The binder covered a surface of N5-carboxyaminoimidazole ribonucleotide mutase made of short helical stretches and their adjoining loops, where exposed aromatic and aliphatic side chains lay among charged ones. The starting design was a 94-residue minibinder. All structures and outcomes described here were computed, and no affinity was measured.

Target sequence: MAKVVILLGSKTDEEFARPIVERLEEVGVKYEVHVASAHKAPEKLLQVVRAYELEKGVVFVTVAGRSNALSGMVDANTPHPVIACPNLKGEFAPFDVFSSLRMPSGVAPLVVMDPQNAALAALKILSLSEDELAQKVDQLQARFKQA

Starting binder sequence: MEEDYYPFGSEEDRELVDKALQEVLQDEENRERIEEIAKRLGRSEEELEELLEREAEDAEILAVYAGFRDQEERVEEIQEFLEEFLEFLLSFAQ

Here is the predicted structure of the unmutated complex.
């Protein structure tokens, strides 16, 4: 059953992530939101990630600001796709995006900067194995073409 | 600022981060890059060095959880990340 798991680096990322949730609700895809900091609670983060290890049809979307260990840490510890949606609002934005782009060998998260598009990217991945979702993605894209 | 304190925080992690950061910051070519980037961005070298330290801490966290077990491998990964970050910053300051 298709699910998007949204991981926030802190509660201060909730507002930035709201459009992700709104897009998922519009389409009617299951989602969960967890707050788990790679800096402050890495063991809690890994526990959350590992809870989905055997669940099929999961895509992670990670949201963290400033420097970003979250997406790489999640990607290194799951077989599921990970999409980073960095909340770049720090003093050195947008240059601190680099930590979302440069990963060590064996770590390969995707990056989508716009929250609504990050939700769309997750839906597109999930739709590879779910025809009803593929139809909903097609309907959503048709709306943008009529605008 | 304890909320910004690196809570991954083993003495080993701090030592490896400090080692990697010191080696990057002591290199003459990197000092020239830092000076040039700071100048072009209208920032102090201290501000840029604080950013580099934060990035180094994240790189160590990632290295550990990506499975790098050898201390020297982790130091090298942090150094490579930081030097690539300086190159990235310099390309935008151009």
């Amino acid at each position: 059953m298709a699910k998007v798991v949204i991981l926030l680096g802190s509660k201060t990322d909730e507002e930035f992530a709201r459009p992700i949730v709104e897009r998922l609700e519009e389409v009617g895809v299951k989602y969960e939101v967890h707050v788990a900091s790679a800096h402050k609670a890495p063991e809690k983060l890994l526990q959350v990630v590992r809870a989905y290890e055997l669940e099929k049809g999961v895509v992670f979307v990670t949201v963290a600001g400033r420097s970003n260990a979250l997406s790489g840490m999640v990607d290194a510890n799951t077989p599921h796709p990970v999409i980073a949606c960095p909340n770049l609002k720090g003093e050195f934005a947008p240059f601190d995006v680099f930590s979302s782009l440069r990963m060590p060998s064996g770590v390969a998260p995707l990056v989508v900067m716009d929250p609504q598009n990050a939700a769309l990217a997750a839906l597109k991945i999930l739709s590879l194995s779910e025809d009803e979702l593929a139809q909903k993605v097609d309907q959503l894209q048709a709306r943008f073409k009529q605008a | 600022m304890e909320e910004d304190y690196y809570p991954f925080g083993s003495e080993e992690d701090r030592e490896l981060v400090d080692k990697a950061l010191q080696e990057v910051l002591q290199d003459e070519e990197n000092r020239e890059r830092i000076e040039e980037i700071a100048k072009r961005l209208g920032r102090s070298e201290e501000e840029l060095e604080e950013l580099l330290e934060r990035e180094a801490e994240d790189a160590e966290i990632l290295a550990v959880y990506a499975g790098f077990r050898d201390q020297e491998e982790r130091v090298e990964e942090i150094q490579e990340f930081l030097e690539e970050f300086l190159e990235f910053l310099l390309s935008f300051a151009q």

Mutations were always made in the binder, while residues given in three-letter code belong to the target unless marked as the binder's. Each design was built from, and compared with, the best design so far.

## Design 1: position 92

F92H replaced a phenylalanine in the binder's fourth helix that packed against Phe95. The mutation was predicted to be helpful and was carried forward. Histidine kept that contact with a smaller, more polar ring, while binder Glu47 lost its packing on target Phe92. These contacts did not explain the gain.

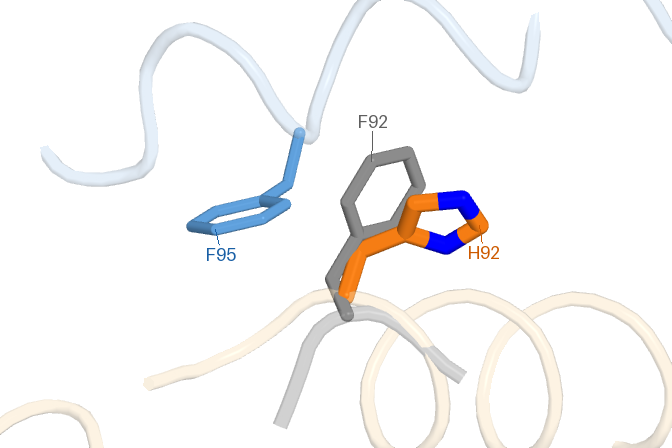
F92H beside Phe95, with the old side chain in gray, the new one in orange and target residues in blue. Only one of the repeated predictions is pictured each time, with dashes for its possible hydrogen bonds; only those that persist from model to model count as bonds in the text.

## Design 2: positions 48, 55 and 77

L48A shortened a leucine that grazed Phe92, E55D a glutamate resting on Ser67, and E77F removed a glutamate that paired with Arg102 and touched Pro104. The set was predicted to be very harmful. No reliable binding arrangement emerged, so the damage could not be traced.

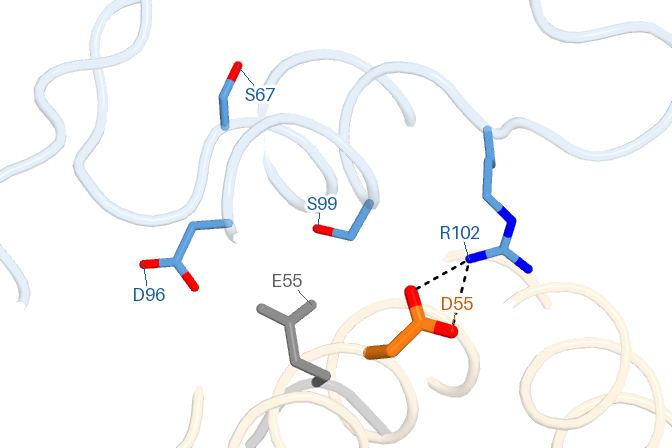
E55D near Ser67, Asp96, Ser99 and Arg102.

## Design 3: positions 55, 62 and 93

E55K, L62V and A93F altered residues that respectively lay against Ser67, packed on Gly72 and Pro104, and brushed Phe95. The prediction marked them as harmful. Yet the lysine bridged to Asp96 and hydrogen-bonded to Ser99, the valine added Ala69, and the phenylalanine packed on Phe95, leaving the decline unexplained.

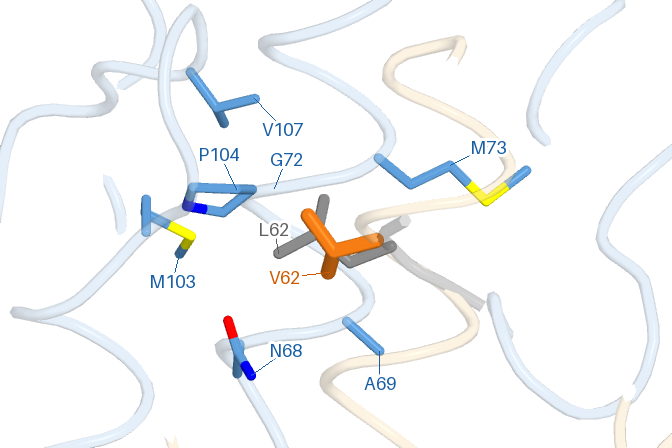
L62V among Ala69, Gly72, Pro104 and Val107.

## Design 4: position 51

L51Y put an aromatic ring in place of a third-helix leucine that packed on Phe92. It was predicted to be harmless, without real gain, and was not kept. Tyrosine made the same contact, apparently finding no partner for its hydroxyl.

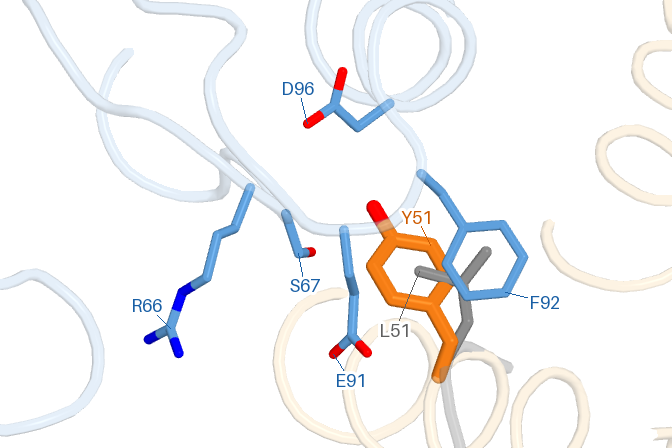
L51Y near Glu91, Phe92 and Asp96.

## Design 5: positions 43, 62 and 93

R43L removed a loop arginine that packed on Glu91 and Phe92, holding Glu91 by a salt bridge and a backbone hydrogen bond. L62I and A93V changed the residues over Gly72 and Pro104 and beside Phe95. Together they were predicted to be harmful. Isoleucine and valine gained packing, but the new leucine retained only Phe92, suggesting that extra nonpolar contact could not replace the charge pair.

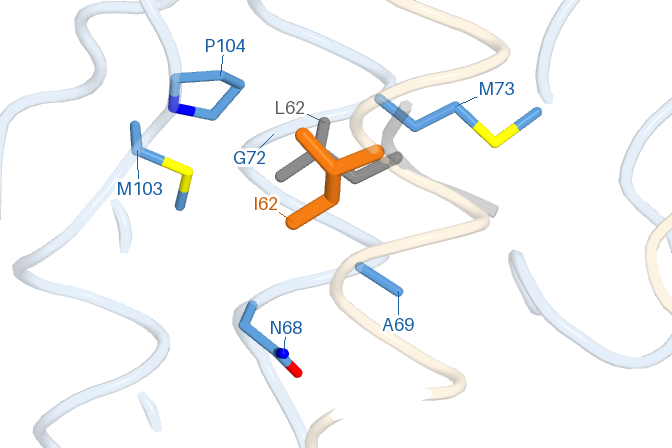
L62I among Asn68, Ala69, Gly72, Met103 and Pro104.

## Design 6: positions 43, 47 and 68

R43G removed the same arginine, E47A a glutamate close to the like-charged Glu91, and F68L a loop ring resting on Pro104. A very harmful effect was predicted. The binder shifted, glycine and alanine ended up near Phe95, and leucine found no stable partner. Losing holds on both Glu91 and Pro104 may have let it slide.

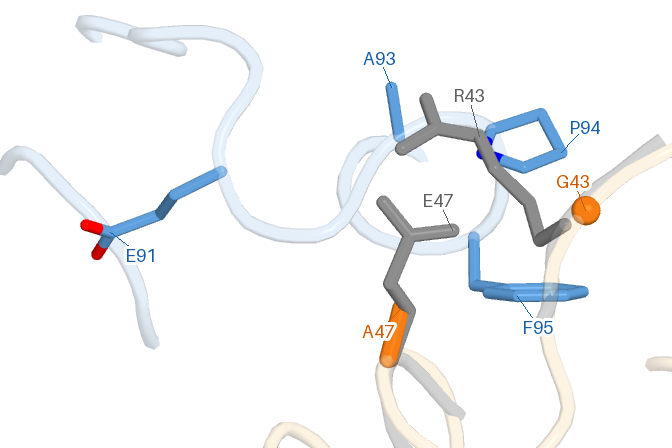
R43G and E47A near Glu91, Pro94 and Phe95, with the old binder superimposed on the new pose.

## Design 7: position 68

F68Y added a hydroxyl to the ring lying on Pro104. This was predicted to be harmless but brought no advance. Tyrosine preserved the contact, as would be expected if the ring's face supplied the packing.

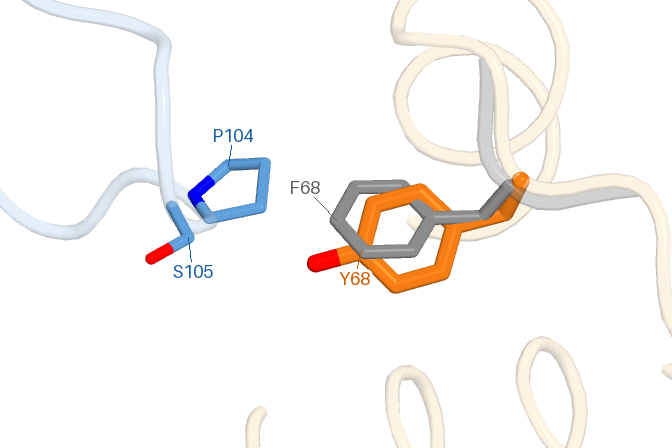
F68Y beside Pro104 and Ser105.

## Design 8: positions 61, 65 and 85

I61L changed a residue on His39 and Ala69, and F85M one on Phe98. Y65F altered a tyrosine that packed on Pro42, Leu46 and Met73 and bonded to Asn77 through its backbone. The trio was harmless in the prediction, and was not adopted. Leucine touched Ala38, His39 and Met73, while the other two kept their partners, probably because their hydrophobic character survived.

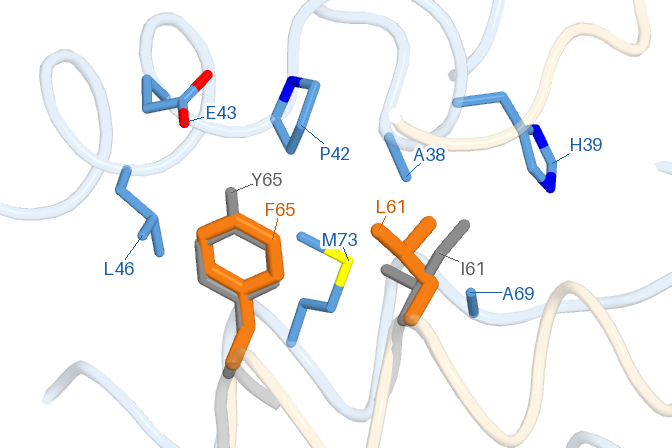
Y65F and I61L against His39, Pro42, Leu46 and Met73.

## Design 9: positions 51, 57 and 85

L51F replaced the leucine on Phe92, E57D a glutamate skimming His39, and F85R the ring on Phe98. These mutations were predicted to be severely harmful, and the complex could not be modelled with confidence. A charge against Phe98 was a plausible cause, though not an isolated one.

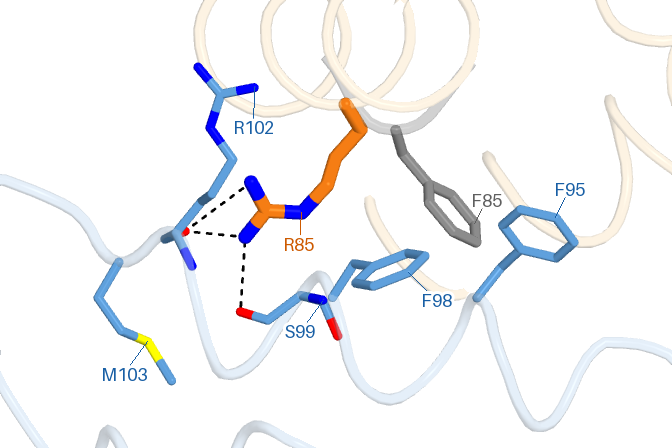
F85R near Phe95, Phe98 and Arg102.

## Design 10: positions 8, 48 and 85

F8Y and L48N changed residues in faint contact with His39 and Phe92, respectively, while F85Q again replaced the partner of Phe98. The predicted effect was strongly harmful, with no dependable pose. Since methionine had been tolerated, both polar substitutions hinted that position 85 needed a hydrophobic side chain, although neither was tested alone.

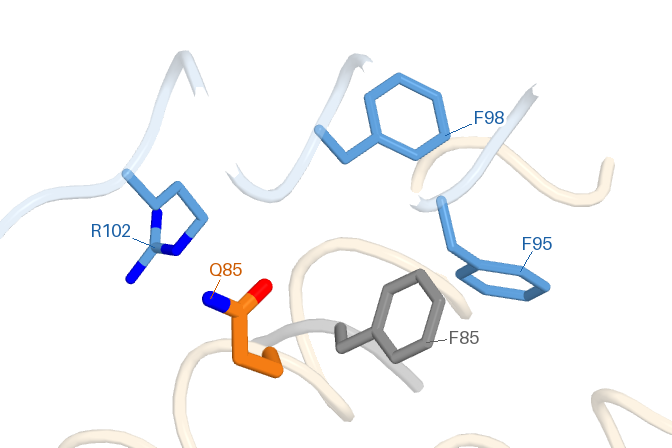
F85Q near Phe95, Phe98 and Arg102.

## Design 11: positions 51, 59 and 62

L51Y and L62V revisited the leucines on Phe92 and on Gly72 and Pro104, while A59F enlarged an alanine with no steady partner. The combination was predicted to be helpful, and all three were retained. Phenylalanine covered Met103 and Pro104, valine added Ala69 and Val107, and tyrosine now hydrogen-bonded to the side chain and backbone of Asp96. The large ring and smaller valine may have fitted this nonpolar patch jointly, but their shares could not be separated.

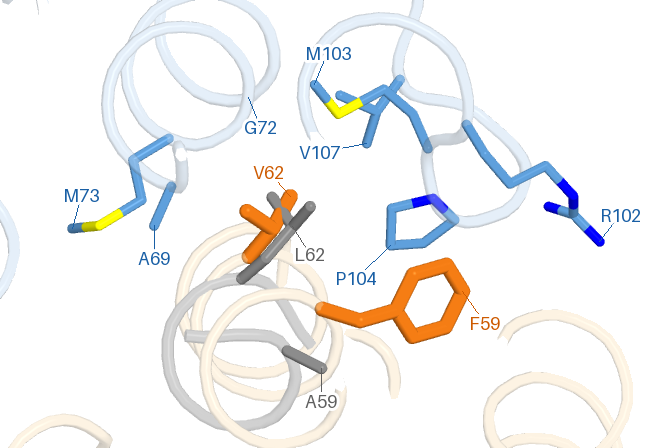
L62V and A59F against Ala69, Gly72, Met103, Pro104 and Val107.

## Design 12: positions 8, 41 and 47

F8K changed a residue by then free of the target, L41K a leucine on Phe92 and Phe95, and E47R a glutamate grazing Phe92. Their predicted effect was very harmful. Arginine paired with Glu91, but the lysine at 8 found no partner and that at 41 lost Phe95. Placing a charge beside the two rings may have outweighed the new salt bridge.

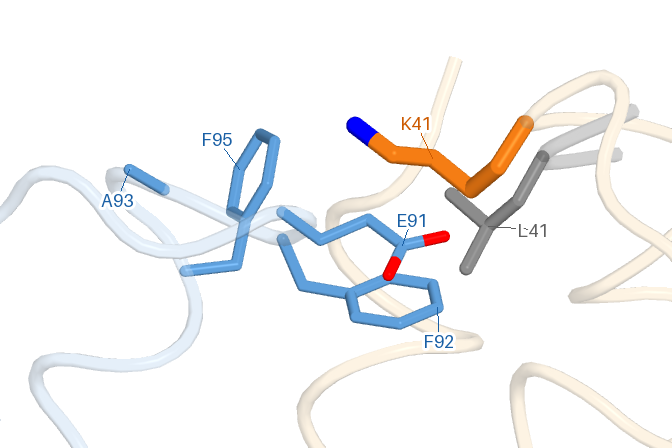
L41K beside Glu91, Phe92 and Phe95.

## Design 13: positions 61, 65 and 66

I61T altered a residue on Met73, Y65D the ring on Pro42, Leu46 and Met73, and A66D an alanine just reaching Ala76 and Val107. This design was predicted to be harmful. The binder moved, threonine only brushed Met73, and neither aspartate held a contact. Short acidic side chains probably suited this nonpolar surface poorly.

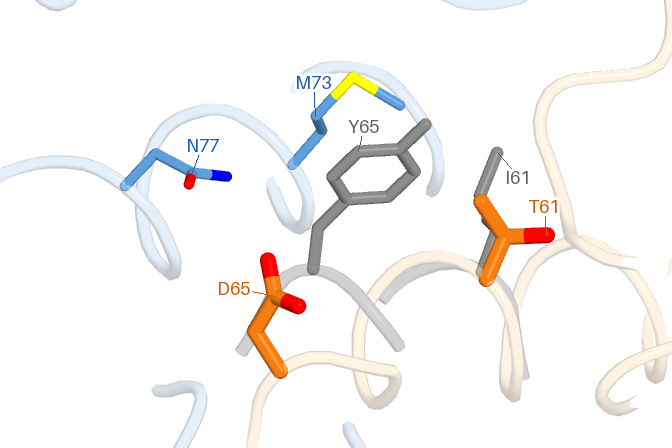
Y65D and I61T near Met73 and Asn77, with the old binder superimposed on the new pose.

## Design 14: position 88

F88D replaced a fourth-helix ring packed against both Phe95 and Phe98. On its own, the mutation was predicted to be harmful. Aspartate touched Phe98 and bridged to Arg102 but lost Phe95, and binder Glu80 gave up its own bridge to Arg102. Aromatic packing therefore seemed more valuable here than a charge pair.

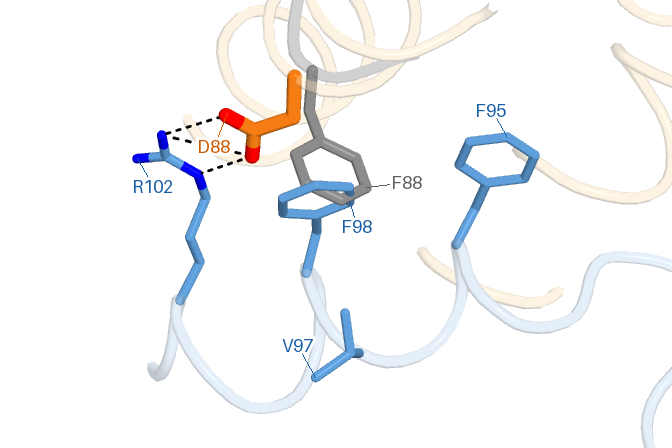
F88D among Phe95, Phe98 and Arg102.

## Design 15: positions 47, 55 and 63

E47R changed the glutamate grazing Phe92, E55Q one that bonded to Ser67 but lay near the like-charged Asp96, and A63M an alanine on Pro104. Predicted to be helpful, all three joined the best design so far. Arginine packed on Glu91 and Phe92 and formed a salt bridge with Glu91, glutamine hydrogen-bonded to Asp96, and methionine stayed on Pro104. Better charge matching with this acidic stretch was a likely contributor.

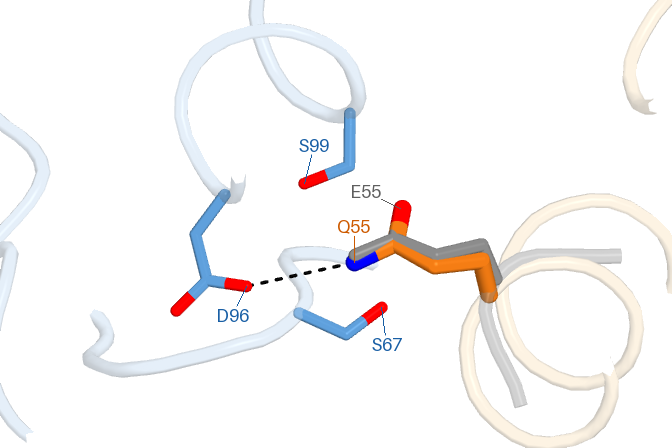
E55Q near Ser67, Asp96 and Ser99.

## Design 16: position 5

Y5Q replaced a loop tyrosine that had no lasting target contact. The change was predicted to be harmless, and was left behind. Glutamine likewise made no contact, and a bridge gained between binder Glu80 and Arg102 brought no evident benefit.

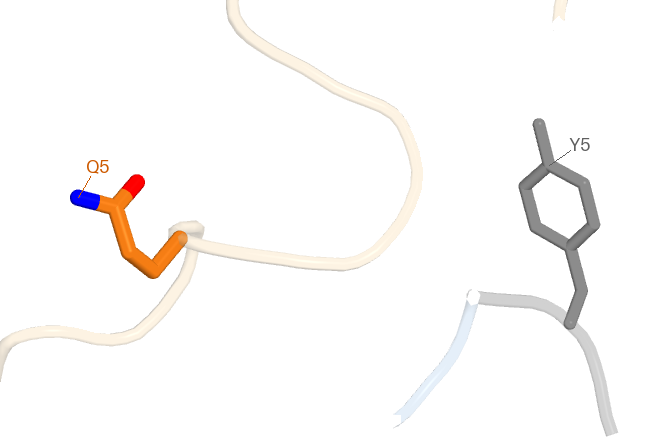
Y5Q, with the old binder superimposed on the new pose and no target residue close enough to draw.

## Design 17: positions 47, 65 and 81

R47P removed the new partner of Glu91 and Phe92, Y65F the hydroxyl of the ring on Pro42, Leu46 and Met73, and F81L a ring on Phe98 and Arg102. The prediction was of a very harmful change. Phenylalanine kept its contacts, whereas proline lost Glu91 and leucine lost Phe98. Proline, lacking a backbone amide hydrogen, may also have disturbed the third helix.

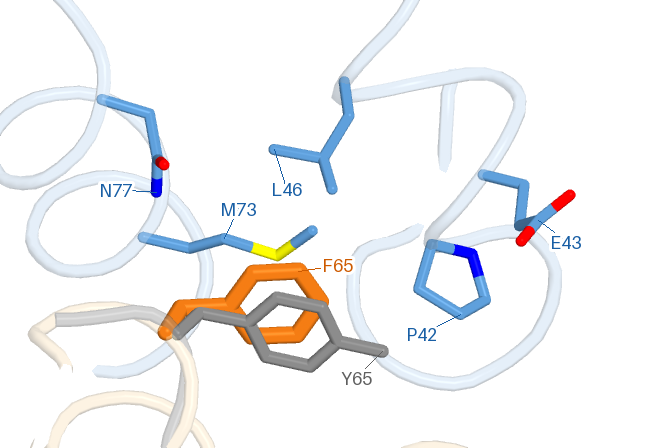
Y65F against Pro42, Leu46, Met73 and Asn77.

## Design 18: positions 43, 61 and 84

R43N and E84Q neutralized the salt-bridge partners of Glu91 and Arg102, respectively, while I61Y enlarged a residue lightly touching His39, Ala69 and Met73. This set was predicted to be harmful. Both bridges became hydrogen bonds, and tyrosine packed on Met73. Neutral amides were probably weaker substitutes, consistent with the decline of every design lacking binder Arg43.

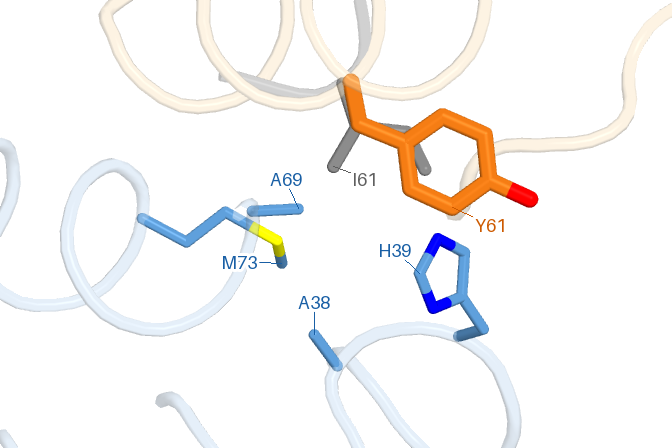
I61Y near His39, Ala69 and Met73.

## What the target favored

Design 15 was the best overall, carrying F92H, L51Y, A59F, L62V, E47R, E55Q and A63M. It was predicted to be a large improvement on the start, with a confidently modelled interface.

Final binder sequence: MEEDYYPFGSEEDRELVDKALQEVLQDEENRERIEEIAKRLGRSEERLEEYLERQAEDFEIVMVYAGFRDQEERVEEIQEFLEEFLEFLLSHAQ

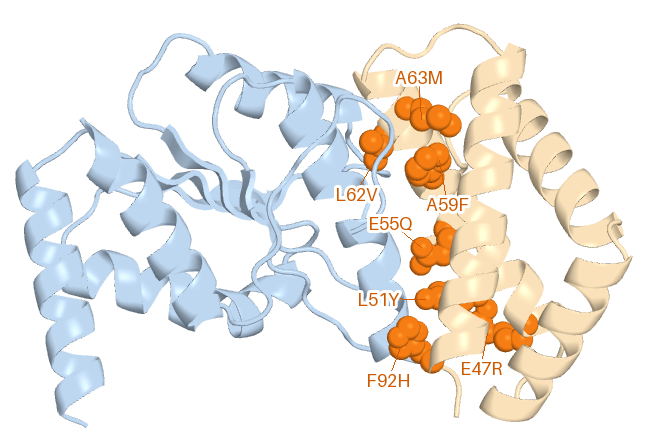
The final complex, with the target in pale blue, the binder in pale orange and mutated side chains as orange spheres.

The predictions favored hydrophobic cover for Phe92, Phe95 and Phe98, supplied by binder Leu41, Phe81, Phe85, Phe88 and Leu89. They also favored an aromatic ring at binder position 65 over Pro42, Leu46 and Met73, and binder Phe59, Val62, Met63 and Phe68 around Pro104.

Among polar contacts, the preferred arrangement had arginines at 43 and 47 facing Glu91, neutral hydrogen-bond donors at 51 and 55 facing Asp96, and a glutamate at 84 facing Arg102. Binder Asp58, never varied, bonded to His39 and Ser67.

The predictions argued against charged or polar residues at 41, 65, 85 and 88, proline at 47, and loss of the arginine at 43. Of these warnings, only that at position 88 rested on a single mutation.